The starting design was a 64-residue minibinder against a DNA-binding transcriptional regulator of the HxlR family.

Target sequence: MPTPEPTEVELAECPVDTALSVIAGRWKGTILWRLEARPMRTGELRRSIPAVSEQMLIRHLKELVADGLVARDAEPVVPPKVTYRITDYGRTLAPVLWQLCDWGRRHAERSAVGQPSTSRPVSAASSGATNDS

Starting binder: SKSEKEQRAEFLERHMESTQAEIEILSKSKDPDDQELVKILKKIYSDTKKNYEKVKREIEEEQQ

Every structure and outcome here came from modelling and scoring the interface, and none was confirmed by experiment.

Two binder helices met the target. On helix 1, Phe11 lay among target Trp33, Glu36, Ala94, Pro95 and Trp98. Binder Arg14 rested on target Trp98, and binder His15 and Ser18 on target Trp33, with His15 also hydrogen bonding to it. Salt bridges flanked this patch, from binder Arg8 to target Glu36 and from binder Glu22 to target Arg34.

On helix 2, Leu37, Ile40 and Ile44 ran across target Pro50, Ser48, Arg47, Met40 and Ala37. Binder Asp47 paired with target Arg38, which also had the like charge of binder Lys43 nearby. Binder Asn51 hydrogen bonded to the backbone of target Glu36.

## Mutant 1

F11M+D34N was predicted to improve binding. Binder Met11 kept target Ala94, Pro95 and Trp98 but gave up the ring's contacts with Trp33 and Glu36. Binder position 34 had no stable contact before or after. Flexible methionine may have fitted the nonpolar patch more easily, although neither edit was tested alone. This mutant became the baseline.

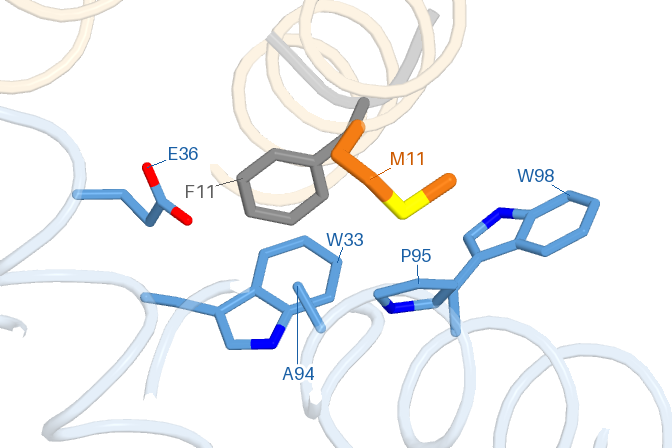
F11M beside target Trp33, Glu36, Ala94, Pro95 and Trp98, with the old side chain gray, the new one orange and target residues blue. Here and below, any dashes link polar atoms that lie close in one sampled model; the discussion ignores those that don't recur across predictions.

## Mutant 2

S18D scored below the baseline. Binder Ser18 had grazed target Val122, whereas Asp18 grazed Trp98, and binder Met11 lost target Ala94. A carboxylate without a partner may have been costly so near the aromatic patch.

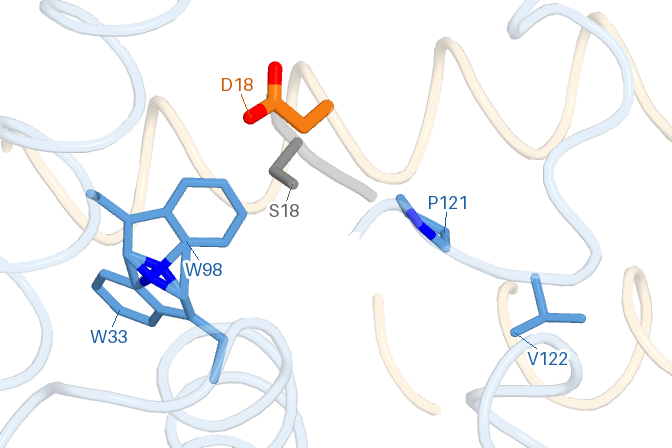
S18D with target Trp33, Trp98, Pro121 and Val122.

## Mutant 3

E10Q+S18N+E22I+L37I was far inferior by the score, and the binder could not be placed reliably. Isoleucine could not preserve the salt bridge from binder Glu22 to target Arg34, a plausible cause. However, binder Leu37, which had rested on target Ser48 and Pro50, changed too, as did two more peripheral residues.

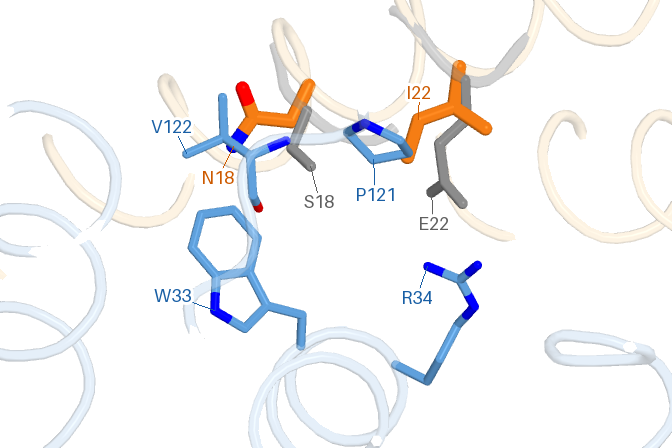
S18N+E22I overlaid on the baseline pose, near target Trp33, Arg34 and Val122.

## Mutant 4

With R14Q+E22D+L37F+D47N, predicted affinity decreased sharply, and no dependable pose emerged. The edits shortened the acid facing target Arg34, neutralized the one facing Arg38, and replaced side chains lying on Trp98 and Pro50. Their individual costs could not be separated.

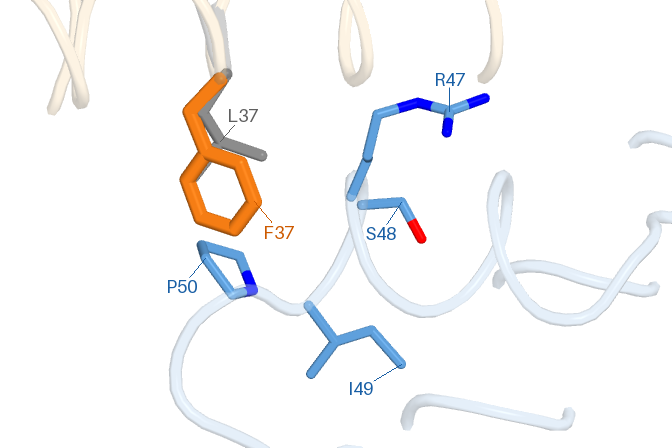
L37F overlaid on the baseline pose, beside target Arg47, Ser48, Ile49 and Pro50.

## Mutant 5

R14M+H15L was predicted to impair binding. Binder Met14 still lay on target Trp98, and binder Leu15 kept target Trp33 while adding Glu36 and Trp98. The wider packing did not explain the decline, though trading two polar side chains for nonpolar ones may have mattered.

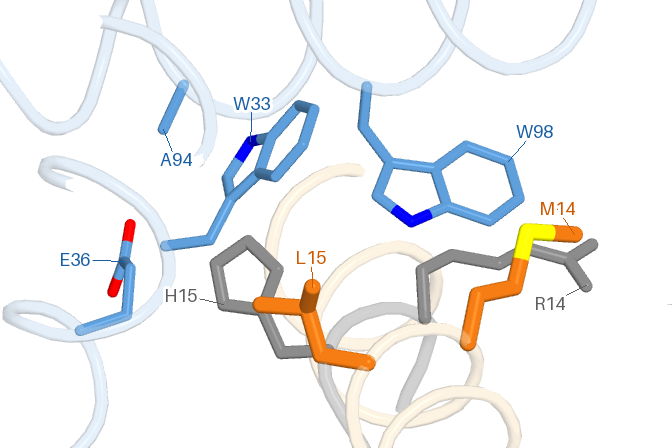
R14M+H15L with target Trp33, Glu36, Ala94 and Trp98.

## Mutant 6

M11Y was inferior to the baseline by the score. Binder Tyr11 retained target Ala94, Pro95 and Trp98 and reached Glu36, while further contacts appeared on both helices. A rigid ring bearing a hydroxyl perhaps suited this largely nonpolar site less well than methionine.

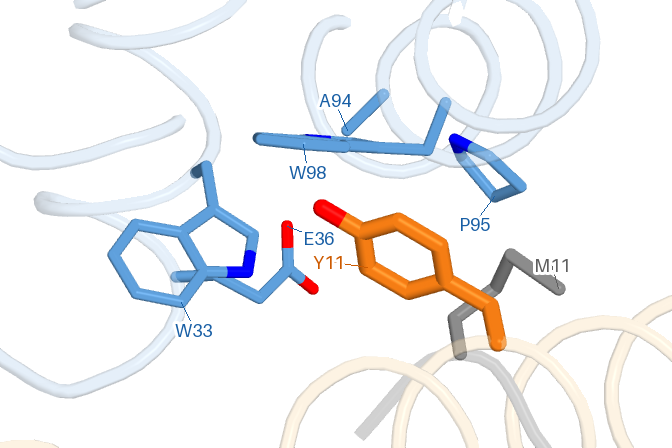
M11Y among target Trp33, Glu36, Ala94, Pro95 and Trp98.

## Mutant 7

D47E decreased predicted affinity. Like the aspartate, binder Glu47 touched target Ala37 and formed a salt bridge with Arg38. On the other helix, Met11 lost target Ala94. With charge unchanged, the extra length may have altered how the binder sat.

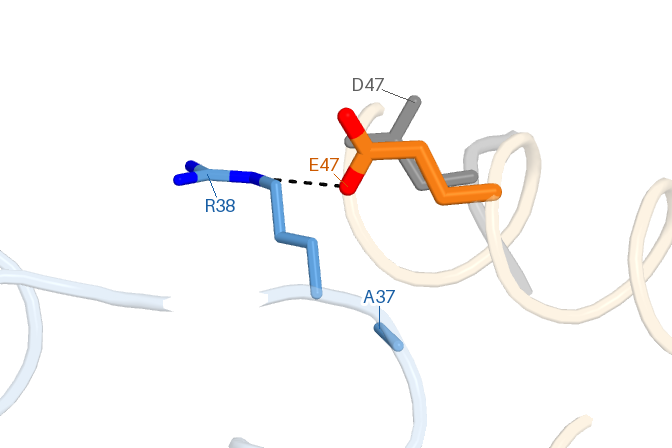
D47E beside target Ala37 and Arg38.

## Mutant 8

R8L+E10R+I44M+T48I scored far below the baseline and left the binding mode uncertain. Leucine removed the charge that binder Arg8 had offered target Glu36. Binder Ile44, against target Met40, and binder Thr48, at the edge of target Ala37, were also replaced, so no single cause could be assigned.

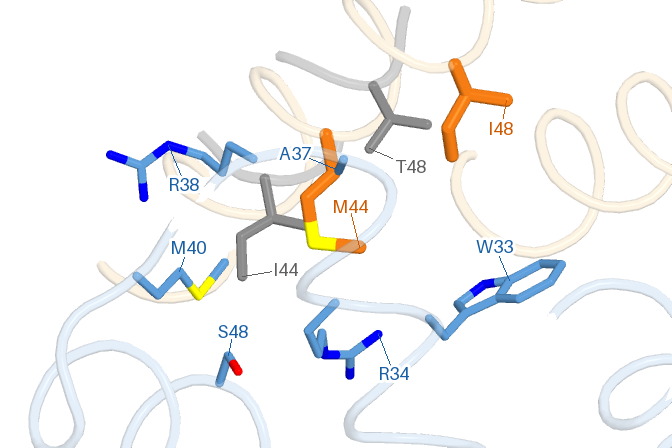
I44M+T48I with target Arg34, Ala37, Arg38 and Met40.

## Mutant 9

R8P+E22K was predicted to impair binding severely, with no reliable placement. Both acid-base pairs on helix 1 lost a partner: proline could not bridge to target Glu36, and lysine would probably repel target Arg34. Proline may also have distorted the helix.

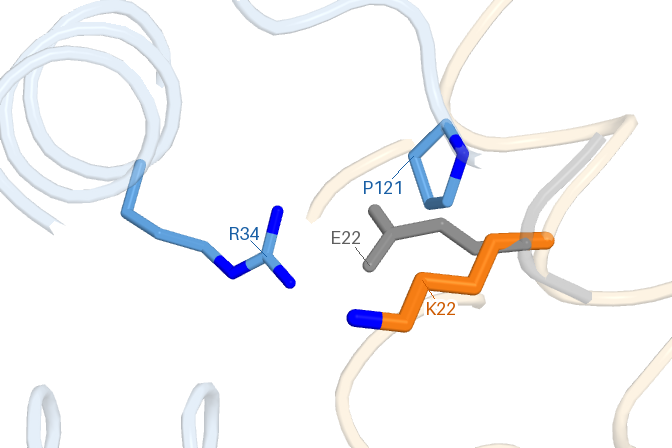
E22K overlaid on the baseline pose, near target Arg34 and Pro121.

## Mutant 10

R14M alone was far inferior by the score. Binder Met14 stayed on target Trp98 and binder Ser18 joined it, but binder Met11 lost that ring. Arginine may have supplied a cation-pi attraction that methionine lacked. The drop had been smaller alongside H15L, suggesting that the cost depended on neighboring residues.

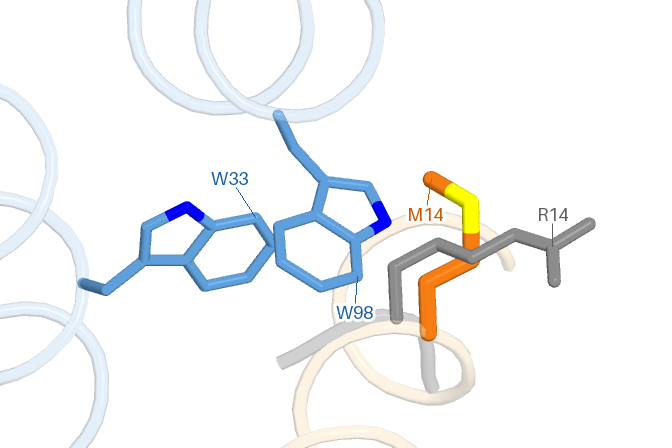
R14M beside target Trp33 and Trp98.

## Mutant 11

For E10V+L12R+H15T+D47E, predicted affinity decreased greatly, and the pose was too uncertain to interpret. D47E had already been unfavorable alone. Threonine, short and branched, may also have covered target Trp33 less well than binder His15 had.

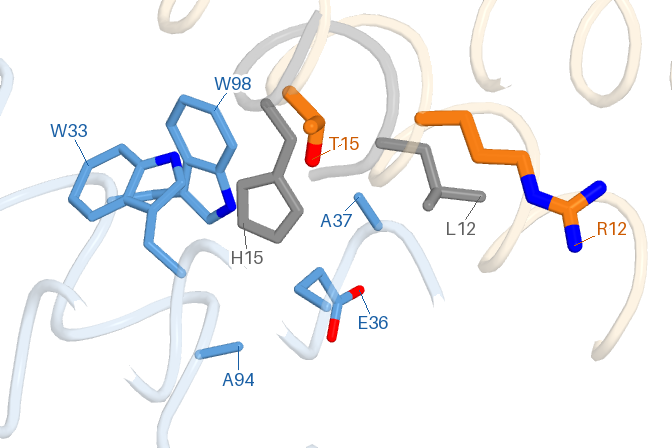
L12R+H15T with target Trp33, Glu36, Ala37 and Trp98.

## Mutant 12

R8P+R14Q+S18N+E22K scored far below the baseline, without a credible pose. It repeated the edits of mutant 9 opposite target Glu36 and Arg34, and also removed the arginine on target Trp98. The two new amides brought no rescue.

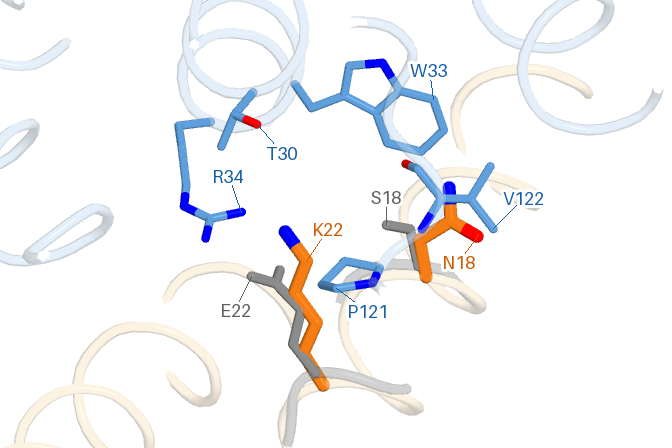
S18N+E22K overlaid on the baseline pose, near target Thr30, Trp33 and Arg34.

## Mutant 13

M11F+R14H+H15M+Q35K scored about level with the baseline and was not kept. Binder Phe11 and Met15 preserved the packing at their positions and each added target Glu36. Binder His14 stayed on target Trp98, and binder position 35 remained out of contact. Arg14 was thus replaceable in this setting, perhaps because histidine can also stack on tryptophan, although gains and losses may have cancelled.

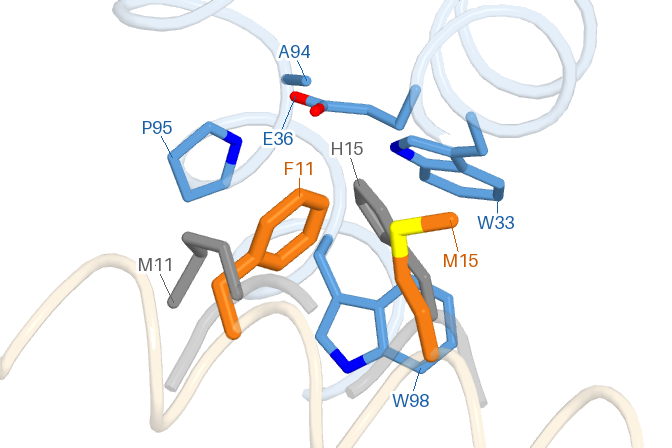
M11F+H15M among target Trp33, Glu36, Ala94, Pro95 and Trp98.

## Mutant 14

R8N+D47E was predicted to impair binding greatly and gave no trustworthy pose. D47E alone had done less harm, which implicated the loss of binder Arg8. Short, neutral asparagine could not reproduce its salt bridge to target Glu36.

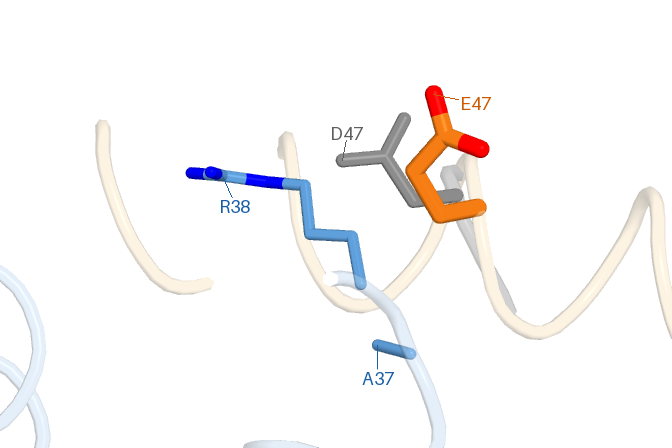
D47E with target Ala37 and Arg38.

## Mutant 15

L37A increased predicted affinity. Binder Ala37 still touched target Ser48 and Pro50, but the pose shifted. Binder Glu36 gained a salt bridge to target Arg47, and binder Ile40 reached target Glu44. Some contacts lapsed, including the hydrogen bond from binder Asn51. The smaller side chain probably let helix 2 settle differently, and the edit joined the baseline.

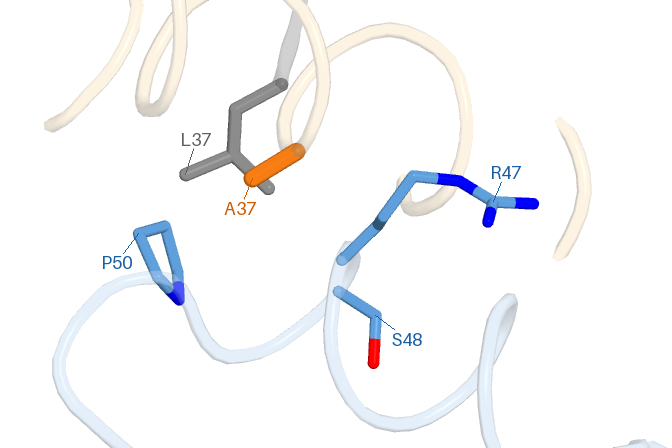
L37A beside target Arg47, Ser48 and Pro50.

## Mutant 16

I40Q+D47A was superior by the score. Binder Gln40 kept target Arg47 and Ser48, polar neighbors that may have suited an amide, but lost target Glu44. Binder Ala47 gave up the salt bridge and instead nestled against target Ala37 and Arg38. That bridge was therefore dispensable here, though neither edit could be credited alone. Both were carried forward.

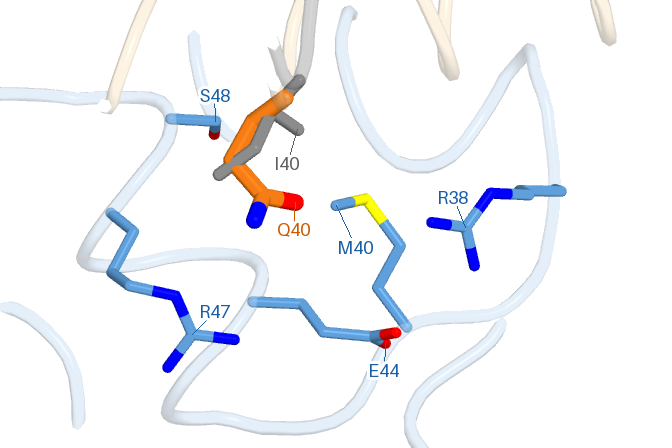
I40Q with target Met40, Glu44, Arg47 and Ser48.

## Mutant 17

E36H+A37V scored far below the new baseline. Binder His36 made no lasting contact where glutamate had paired with target Arg47, while binder Val37 remained on target Ser48 and Pro50. The lost salt bridge was a likely cause, but renewed bulk at position 37 may have contributed.

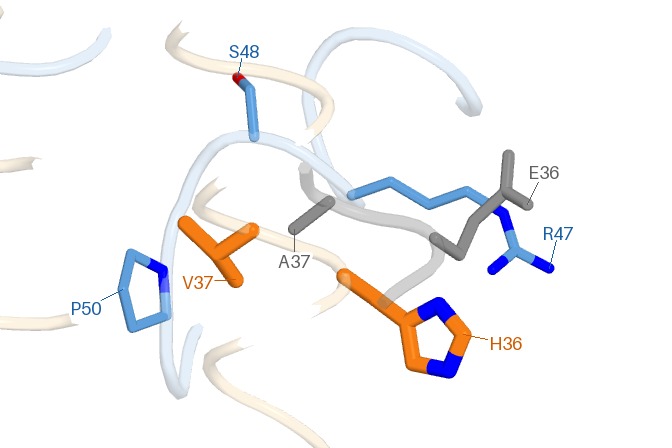
E36H+A37V beside target Arg47, Ser48 and Pro50.

## Mutant 18

With M11E+H15N, predicted affinity decreased steeply, and the model found no convincing placement. Binder Met11 had lain against target Trp33, Pro95 and Trp98, where burying a carboxylate would probably be costly. Binder His15 had hydrogen bonded to the backbone of target Trp33, and its replacement was not tested separately.

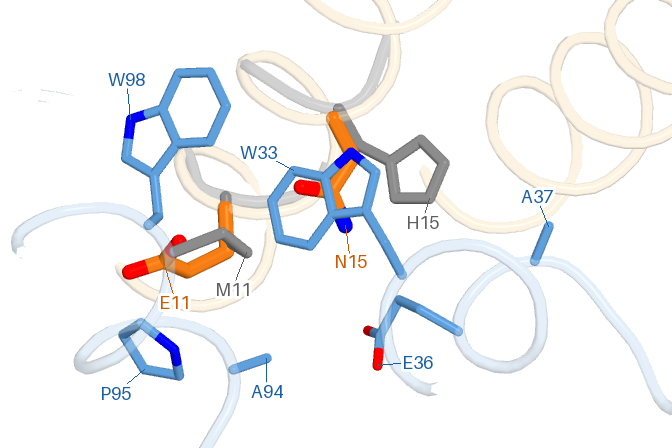
M11E+H15N overlaid on the baseline pose, among target Trp33, Glu36, Pro95 and Trp98.

## Mutant 19

H15N+S18M+D33K+K43D was predicted to improve binding. Binder Asn15 kept the hydrogen bond to the backbone of target Trp33, which pointed to M11E as the likelier problem in mutant 18. Binder Met18 lay on target Trp33, whereas serine had touched Trp98. Binder Asp43 formed a salt bridge with target Arg38, replacing a like charge, and binder position 33 still only brushed target Pro50. The new packing and charge pair were plausible contributors, though neither was isolated. All four edits were kept.

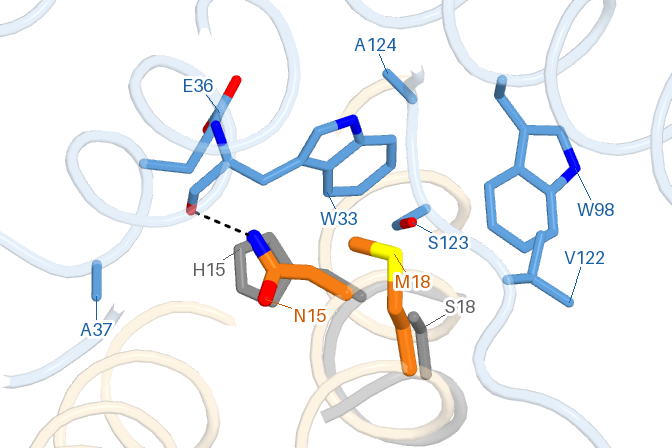
H15N+S18M with target Trp33, Glu36, Trp98 and Val122.

## The final design

Mutant 19 was the best overall. It carried F11M+H15N+S18M+D33K+D34N+L37A+I40Q+K43D+D47A, scored far above the start and had a confidently predicted interface.

Final binder: SKSEKEQRAEMLERNMEMTQAEIEILSKSKDPKNQEAVKQLKDIYSATKKNYEKVKREIEEEQQ

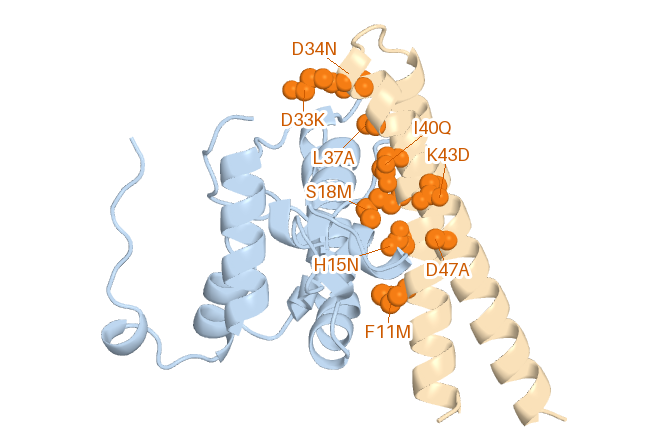
The final complex, with the target pale blue, the binder pale orange and side chains that differ from the start as orange spheres.

## What the predictions favored

On binder helix 1, the predictions favored covering the target's Trp33, Pro95 and Trp98 patch. The best combination had nonpolar methionines at 11 and 18, arginine at 14, and a residue at 15 able to hydrogen bond to the target backbone. Binder Arg8 and Glu22 paired with target Glu36 and Arg34. Every mutant that changed either scored far lower, though always alongside other edits.

On binder helix 2, the predictions favored acids at 36 and 43, facing target Arg47 and Arg38, with small side chains at 37 and 47. Binder Gln40 lay against polar target residues, binder Ile44 covered target Met40, and binder Asn51 hydrogen bonded to the target backbone.

Single edits argued against tyrosine at binder position 11, methionine at 14, aspartate at 18 and glutamate at 47. Combined edits argued, less directly, against proline at 8, an acid at 11, lysine at 22 and losing the acid at 36. Extra contacts alone were a poor guide, as the predictions tended to favor matched charges and side chains sized to their sites.